# An antibody Fv against the helical face of a YlbF family regulator

An isoleucine stands out from one helix of the target, a YlbF family regulator from Chloroflexota, offering a hydrophobic foothold among mostly polar neighbors. The site around it is largely helical, and the design examined here was an antibody Fv that met it mainly through the light chain. All structures and binding effects described below were predicted by computation, and none was measured.

The target sequence, which may be one domain of the protein, was: METILSPTMQEATNVFISNLLASEAFIRYHQSQTLLDHDSKAQALLNQLSQAQTDLRKKQAESSLSKDEIDSLRALQTQARENDVIQGYADAQQDVIKFLREINEEINQLLGIDFASFTKHSGCC

The starting Fv was: VH: EVQLQQSGPELVQPGASVKISCKTSGYTFTSYFMHWVKQSHGKSLEWIGGIFPKIGLISYKQSFKDKATLTVDKSSSTAYMELNSLTSEDSAVYYCATGRKGYWGQGTLVTVSA VL: DILLTQSPAILSVSPGERVSFSCRASQSIYGALHWFQQRINGSPRLLIEYADILASGIPSRFSGSGSGTDFTLTINSVESEDIADYYCQQGNPGRWTFGSGTKLEIK

Here is the predicted structure of the unmutated complex.
């Protein structure tokens, strides 16, 4: 991968990322991911849910979706909400997202720009 | 199965350089930091630095910033550490270790002759 | 920079005894502390992740506790194969720190 960052900017970026990774939000997120990785019941449930969501999207595009399939997906979603390990991971993930949004808002204030609007229009690069 | 296979022992003269390799398999090389650790005979483990292959993010312990250079070859899933200007204090076993589930290489003995 | 202080430097116990290893961080690292075992001539082996999560394949006689700055590794009933050096590690993905280690000896 090529980078256009100067050596000074690369060093500053390394420090910034290291501080993000050392934050409480990221540590709790990685801890929750480790717990999830060790829980075979939670892993199986997430795999089932992922497969059901993929099948649903295919059948929606083919106009072949049944009520039983929708109800089956909803049952899997309910089981995931009731699983403490899955919910702990989902909560930690939302906390990281909230943390990153606050950082982005600070960057926007300091630069006097809406950084997020540039990325929405760019799509690539 | 995750494997980290390091290059063999090195016997080198003071002032020389050595480049240690760590060939990986069994996981997505670019998705995790690769770390390097020094252990002098009879001493504790000392972190040297880490590299995130996906974007080339590198972090060094300050005392190793001018001693070690970390690189990767993404096409061969291999990490490298070069140690320069070797002295007897650099004689140690050097490990590579992935941030993924604590996998470690077998270690590479570097001996700097007097 | 975070310092990890392990105590004591050497633990000497009889088989079957309960033993505890101490690790203290110079500032809060929340739950980001990991424990490793290193037998003579071996590579370090992960025992505990994130203070209290037992790693795969590790016997249940090993356990960990703590958060913030004070952490403990415990072996409920020491076995002869537990003769090793034990290290705590602050293992953020991009930056690691190790304690100085505690040597476990069996009487």
């Amino acid at each position: 991968m090529e980078t256009i960052l100067s050596p000074t900017m690369q060093e500053a970026t390394n420090v910034f990322i290291s501080n993000l990774l050392a934050s409480e939000a990221f540590i709790r997120y990685h801890q929750s991911q480790t717990l999830l990785d060790h829980d075979s019941k939670a892993q199986a449930l997430l795999n089932q849910l992922s497969q059901a969501q993929t099948d649903l999207r295919k059948k929606q595009a083919e106009s072949s979706l049944s009520k039983d399939e929708i109800d089956s997906l909803r049952a899997l979603q309910t089981q995931a909400r009731e699983n403490d390990v899955i919910q702990g991971y989902a909560d930690a993930q939302q906390d990281v997202i909230k943390f990153l949004r606050e950082i982005n808002e600070e960057i926007n204030q300091l630069l006097g720009i809406d950084f997020a609007s540039f990325t929405k229009h760019s799509g690539c690069c | 199965e995750v494997q980290l296979q390091q290059s063999g022992p090195e016997l080198v003269q003071p002032g020389a350089s050595v480049k240690i390799s760590c060939k990986t398999s069994g996981y997505t090389f670019t998705s995790y930091f690769m770390h390097w650790v020094k252990q002098s005979h009879g001493k504790s483990l000392e972190w040297i630095g880490g590299i995130f292959p996906k974007i080339g993010l590198i972090s060094y312990k300050q005392s190793f910033k001018d001693k070690a250079t970390l690189t990767v070859d993404k096409s061969s899933s291999t990490a490298y550490m070069e140690l320069n200007s070797l002295t007897s204090e650099d004689s140690a076993v050097y490990y590579c270790a992935t941030g993924r589930k604590g996998y470690w290489g077998q270690g590479t003995l570097v001996t700097v002759s007097a | 920079d975070i310092l990890l202080t392990q105590s004591p430097a050497i633990l000497s116990v009889s088989p079957g005894e309960r033993v505890s290893f101490s690790c203290r961080a110079s500032q809060s690292i929340y739950g980001a502390l990991h424990w490793f075992q290193q037998r003579i001539n071996g590579s370090p082996r992960l025992l505990i992740e994130y203070a209290d999560i037992l790693a795969s394949g590790i016997p249940s006689r090993f356990s960990g506790s703590g958060s913030g700055t004070d952490f403990t590794l415990t072996i409920n009933s020491v076995e002869s194969e537990d003769i090793a050096d034990y290290y705590c590690q602050q293992g953020n993905p991009g930056r690691w720190t190790f304690g100085s280690g505690t040597k476990l000896e069996i009487k």

Residues are numbered sequentially along each chain rather than by an antibody convention. Those marked heavy or light belong to the Fv, and the rest to the target.

In the starting model, light Tyr30 and light Ala32 of CDR-L1 lay against that isoleucine, Ile27. Light Tyr50 and light Ile53 of CDR-L2 covered the next turns of the helix, joined by light Glu49 of the framework, which touched Thr34 and formed a hydrogen bond with His38. CDR-L3 reached Leu21 and Ala22, and heavy Leu57 rested on Asn14. Each variant was made from the current lead, initially this design, and compared with it.

## Light Tyr30Ser

Computed binding fell sharply with light Tyr30Ser. The tyrosine had lain across Glu24 and Ile27, and with serine the model found no reliable placement for the Fv. Serine keeps a hydroxyl but has no ring, which suggests that the starting interface could not spare this much packing surface. The mutation was set aside.

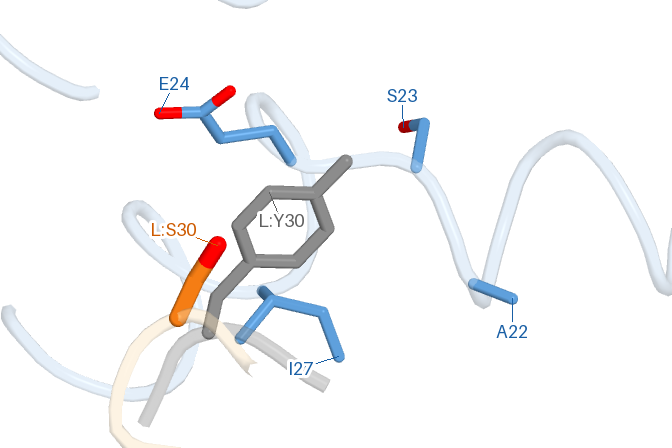
Light Tyr30Ser is shown near Glu24 and Ile27, with the old side chain in gray, the new one in orange and target residues in blue. These views use one predicted model apiece and draw its polar contacts as dashes; a bond that most other predictions lack is treated as absent in the text.

## Heavy Ile58Thr and light Asn92Ser

The variant combining heavy Ile58Thr with light Asn92Ser ranked far worse. Heavy Ile58, in CDR-H2, had only grazed Asn14, while light Asn92, in CDR-L3, had sat against Ala22. Both replacements were smaller hydroxyl-bearing residues, and the resulting complex was too uncertain to interpret. The loss could not be assigned to either mutation, and neither was kept.

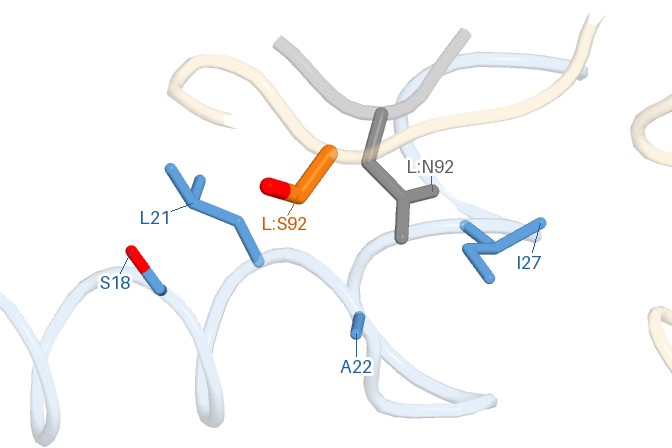
Light Asn92Ser is shown near Ser18, Leu21, Ala22 and Ile27, with the variant superimposed on the earlier design's pose.

## Light Tyr50His

Light Tyr50His was disfavored by the calculation. The tyrosine had spanned His30, Gln31 and Thr34, but no dependable binding geometry emerged for histidine. Although also aromatic, histidine is smaller and more polar, and it probably covered this stretch of helix less well. The starting design remained the current lead.

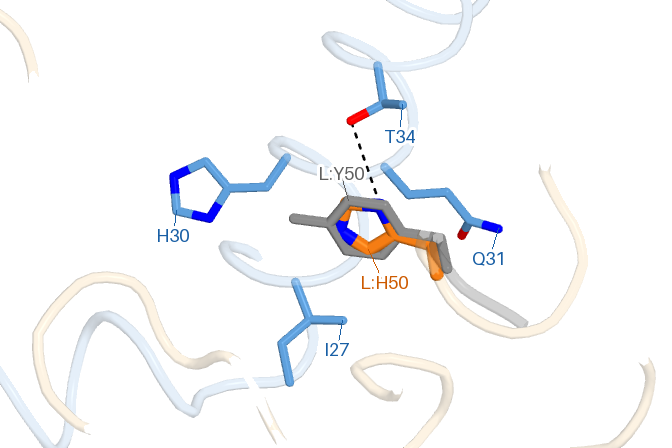
Light Tyr50His is shown with Ile27, His30, Gln31 and Thr34 of the target.

## Light Gly31Val

With light Gly31Val, the Fv was more likely to bind, by the model. Glycine at this CDR-L1 position had made only glancing contact with Ile27. Valine packed against Gln31, one helical turn farther on, and light Tyr50 now reached Ile27 as well. The branched side chain plausibly filled a gap beside the helix, where the methylene groups of a glutamine can serve as nonpolar surface. This variant became the current lead.

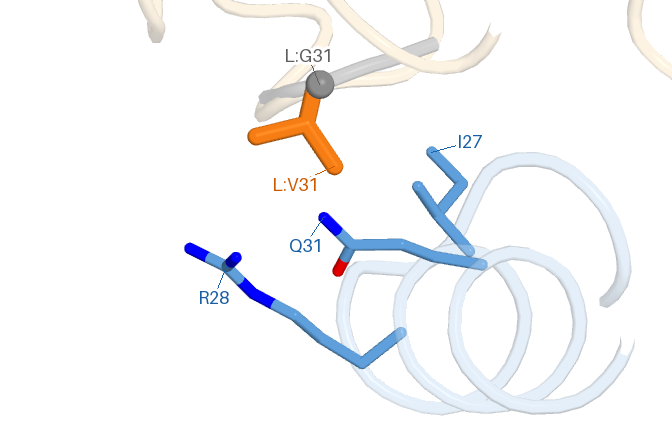
Light Gly31Val is shown beside Ile27, Arg28 and Gln31.

## Light Tyr30Ser with light Val31 in place

Introduced into the new lead, light Tyr30Ser left computed binding essentially unchanged. Tyrosine had contacted Ser23, Glu24 and Ile27. Serine still touched Ile27 and formed a hydrogen bond to Glu24, while heavy Leu57 picked up a contact with Ile17.

The same mutation had been very costly in the starting design, which differed only at light position 31. Valine there apparently gave the loop enough support to do without the ring, leaving serine positioned to use its hydroxyl. With no gain, the current lead kept its tyrosine.

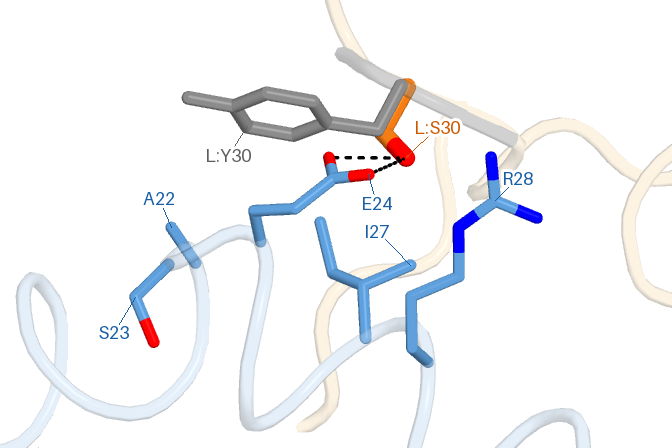
Light Tyr30Ser is shown in the light Val31 background, near Ser23, Glu24, Ile27 and Arg28.

## Heavy Leu57Gln and light Pro93Gly

Together, heavy Leu57Gln and light Pro93Gly gave what was expected to be a much weaker binder. The leucine had rested on Asn14 and the proline on Leu21, and the variant could not be placed with confidence. Glutamine made a nonpolar position polar, while glycine removed a ring that both packs and restrains the backbone. Either effect might have been responsible, and both mutations were dropped.

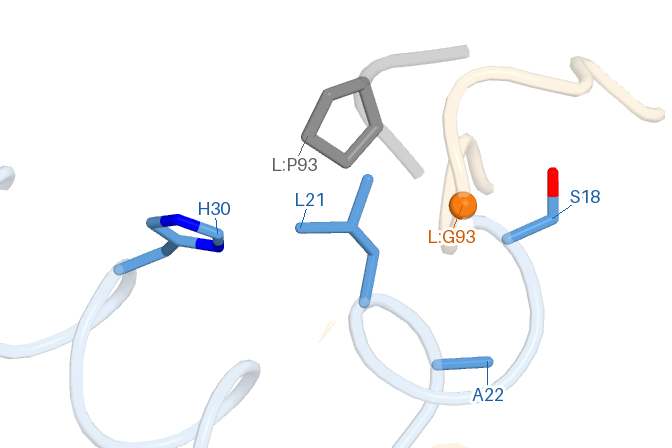
Light Pro93Gly is shown near Ser18, Leu21, Ala22 and His30, with the variant overlaid on the earlier design's pose.

## Light Tyr50Ser

The calculation strongly disfavored light Tyr50Ser. In the current lead this tyrosine stretched from Ile27 across His30 and Gln31 to Thr34, and without it the model settled on no clear arrangement. Histidine had been less damaging, though in the starting background. Both results suggested that a broad ring mattered here and that a hydroxyl alone could not replace it. Tyrosine stayed.

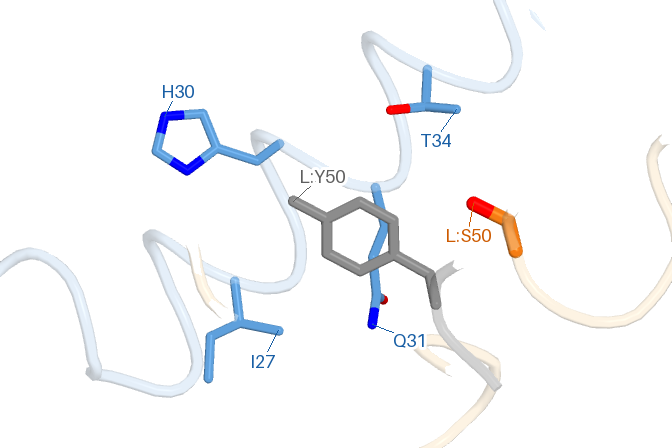
Light Tyr50Ser is shown facing Ile27, His30, Gln31 and Thr34.

## Light Ile53Val

Light Ile53Val ranked worse than the current lead. The isoleucine had packed against Thr34 and Leu35, and the valine variant yielded no trustworthy complex. Valine retains the branching but is one carbon shorter, so it may have fallen short of this small nonpolar patch. It was not adopted.

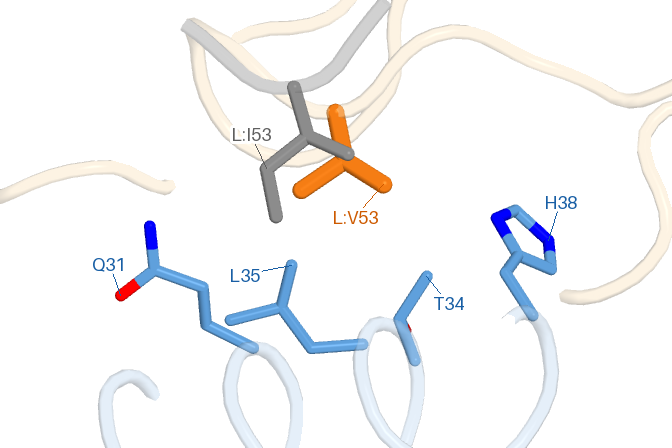
Light Ile53Val is shown near Gln31, Thr34, Leu35 and His38.

## Light Ile53Ala

Light Ile53Ala made the Fv far less likely to bind, by the model. Again the position of the Fv was uncertain. Alanine removed most of the side chain that had met Thr34 and Leu35, and the progression from isoleucine through valine to alanine pointed to a need for hydrophobic bulk. The current lead was unchanged.

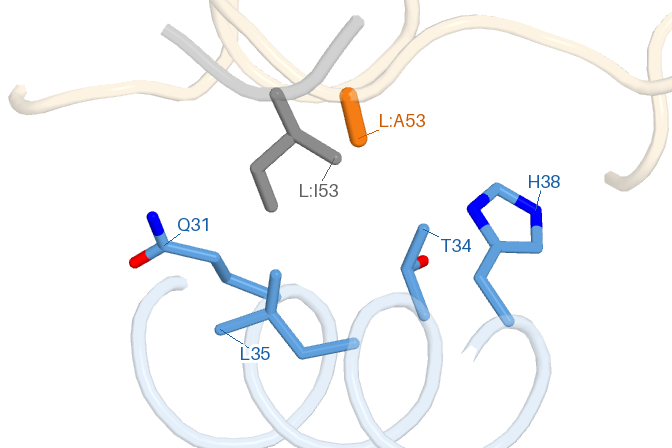
Light Ile53Ala is shown opposite Gln31, Thr34, Leu35 and His38.

## Light Tyr30Lys

Computed binding dropped steeply with light Tyr30Lys. The ring's contacts with Ser23, Glu24 and Ile27 gave way to a poorly defined complex. Lysine might have paired with Glu24, but a nearby opposite charge does not guarantee a salt bridge. Since serine was tolerated in this background, loss of the ring was an insufficient explanation, and a long, charged side chain may have been hard to accommodate beside Ile27. Lysine was discarded.

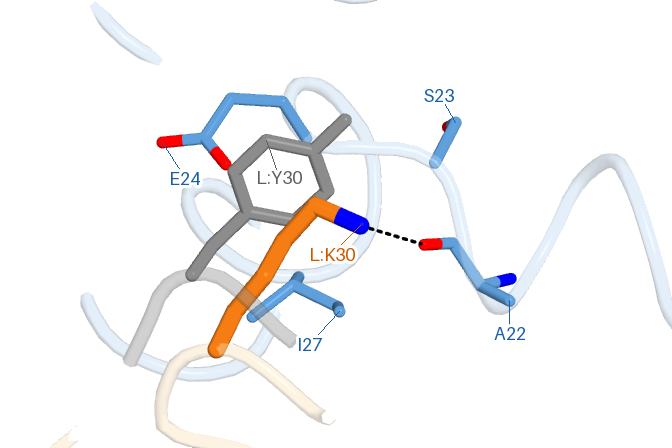
Light Tyr30Lys is shown near Ala22, Ser23, Glu24 and Ile27.

## Light Ser56Gln and light Gly94Met

The variant carrying light Ser56Gln and light Gly94Met ranked far better. In CDR-L2, serine had scarcely reached His38, whereas the longer glutamine packed against it. In CDR-L3, glycine had made no consistent contact, whereas methionine lay along Asn14, Ile17 and Ser18. Nearby, light Asn92 gave up its packing on Ala22 and formed hydrogen bonds to the side chain and backbone of Ser18.

Methionine's flexible, nonpolar side chain seemed well suited to following a helix surface around Ile17. The two mutations extended contact toward opposite ends of the site, but neither was tested alone, so their shares of the gain were unknown. Both were carried into the new current lead.

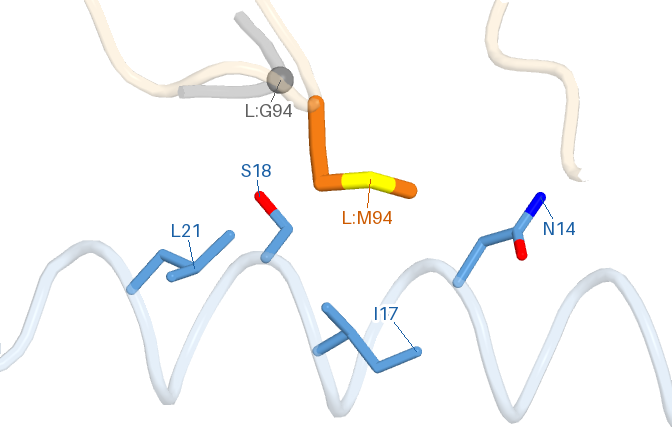
Light Gly94Met is shown alongside Asn14, Ile17, Ser18 and Leu21.

## Light Tyr30Ser with light Gln56 and light Met94 in place

In this background, light Tyr30Ser was neither favored nor disfavored by the calculation. Serine again traded the ring's packing on Glu24 for a hydrogen bond and stayed in touch with Ile27, while light Val31 gained contact with Arg28. This supported the idea that a small hydroxyl residue sufficed once the neighboring valine was present. The current lead retained tyrosine.

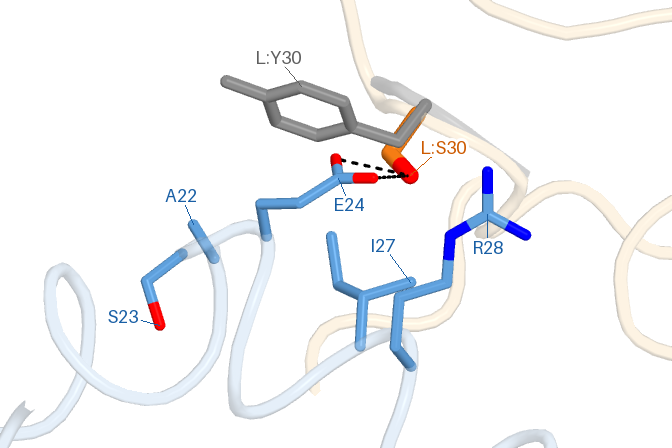
Light Tyr30Ser is shown in the light Gln56 and light Met94 background, near Ser23, Glu24, Ile27 and Arg28.

## Light Ile53Val with light Gln56 and light Met94 in place

Computed binding went down when light Ile53Val was made in this lead. This time the complex could be interpreted: valine still met Leu35 but no longer packed on Thr34. A new backbone hydrogen bond between light Tyr50 and Gln31 evidently did not compensate. The extra carbon of isoleucine appeared to let it bridge both target residues, and it was retained.

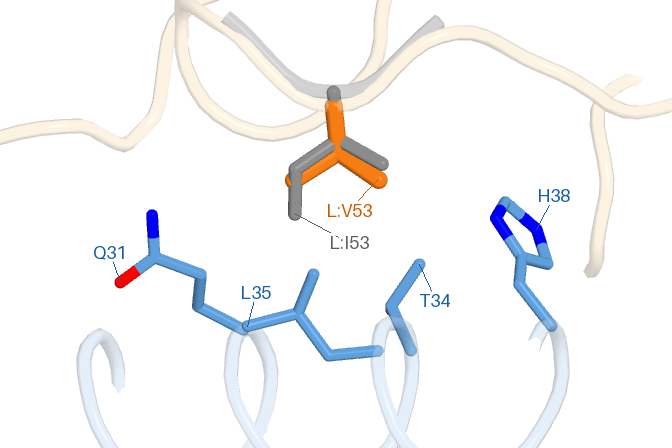
Light Ile53Val is shown in the light Gln56 and light Met94 background, near Gln31, Thr34, Leu35 and His38.

## Light Leu54Asn

Light Leu54Asn ranked level with the current lead. Leucine and asparagine alike only brushed His38, so this CDR-L2 position was probably too peripheral for its polarity to matter. The mutation was not carried forward.

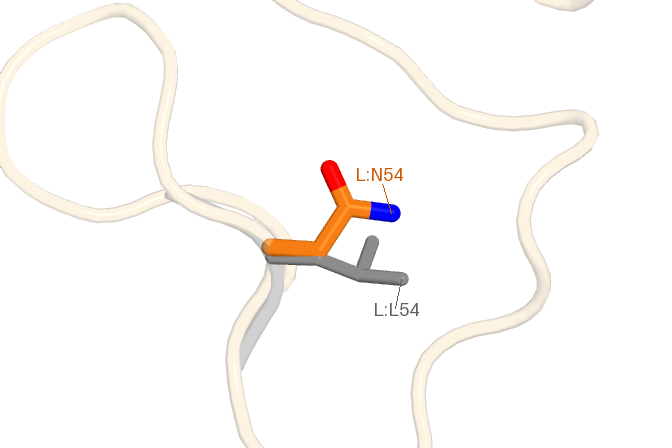
Light Leu54Asn is shown with no target residue close enough to be drawn.

## Heavy Arg100Phe

Heavy Arg100Phe made little difference to computed binding. The CDR-H3 arginine had packed on Gln33 and formed a salt bridge with Asp37, while phenylalanine made no lasting contact with the target. The contacts alone did not explain the result, although exposed salt bridges often contribute little because both partners are already well solvated by water. The current lead kept arginine.

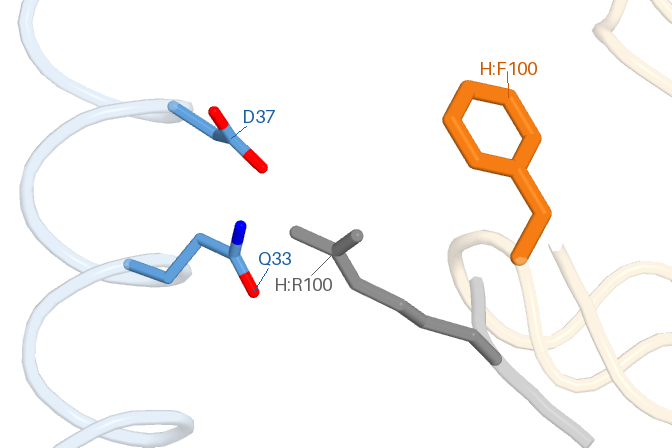
Heavy Arg100Phe is shown near Gln33 and Asp37.

## The resulting design and the preferences of the site

The best design overall carried light Gly31Val, light Ser56Gln and light Gly94Met. It was expected to be a much stronger binder than the starting Fv, and its interface was modelled with moderate confidence. The heavy chain, unchanged in sequence, contributed a backbone hydrogen bond between heavy Ile58 and Asn14, along with salt bridges from heavy Lys74 to Glu2 and from heavy Arg100 to Asp37.

Its sequence was: VH: EVQLQQSGPELVQPGASVKISCKTSGYTFTSYFMHWVKQSHGKSLEWIGGIFPKIGLISYKQSFKDKATLTVDKSSSTAYMELNSLTSEDSAVYYCATGRKGYWGQGTLVTVSA VL: DILLTQSPAILSVSPGERVSFSCRASQSIYVALHWFQQRINGSPRLLIEYADILAQGIPSRFSGSGSGTDFTLTINSVESEDIADYYCQQGNPMRWTFGSGTKLEIK

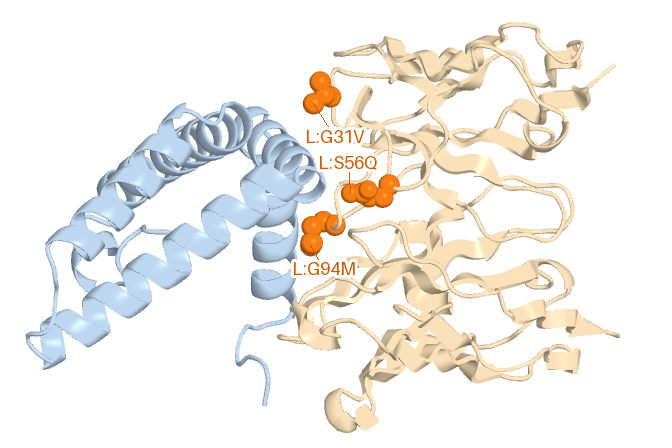
The whole final complex is shown with the target in pale blue, the Fv in pale orange and the side chains that differ from the start as orange spheres.

The predictions favored light-chain packing along the target helix from Ile27 to Leu35. This called for a broad tyrosine ring at light position 50, the full reach of isoleucine at light position 53 over Thr34 and Leu35, and a compact hydrophobic residue such as valine at light position 31 against Gln31. At the ends of the site, they favored the pairing of light Met94 along Asn14, Ile17 and Ser18 with light Gln56 on His38. Light position 30 accepted tyrosine or, with light Val31 present, serine, while light position 54 and heavy position 100 tolerated the replacements tried.

The calculations argued against smaller side chains at light positions 50 and 53 and against lysine at light position 30. They also supported keeping light Asn92 and light Pro93, though less firmly, because each was changed only alongside a heavy-chain mutation. Overall, the model preferred side chains that fitted closely against the helices, and gave little weight to the exposed charge pair at Asp37.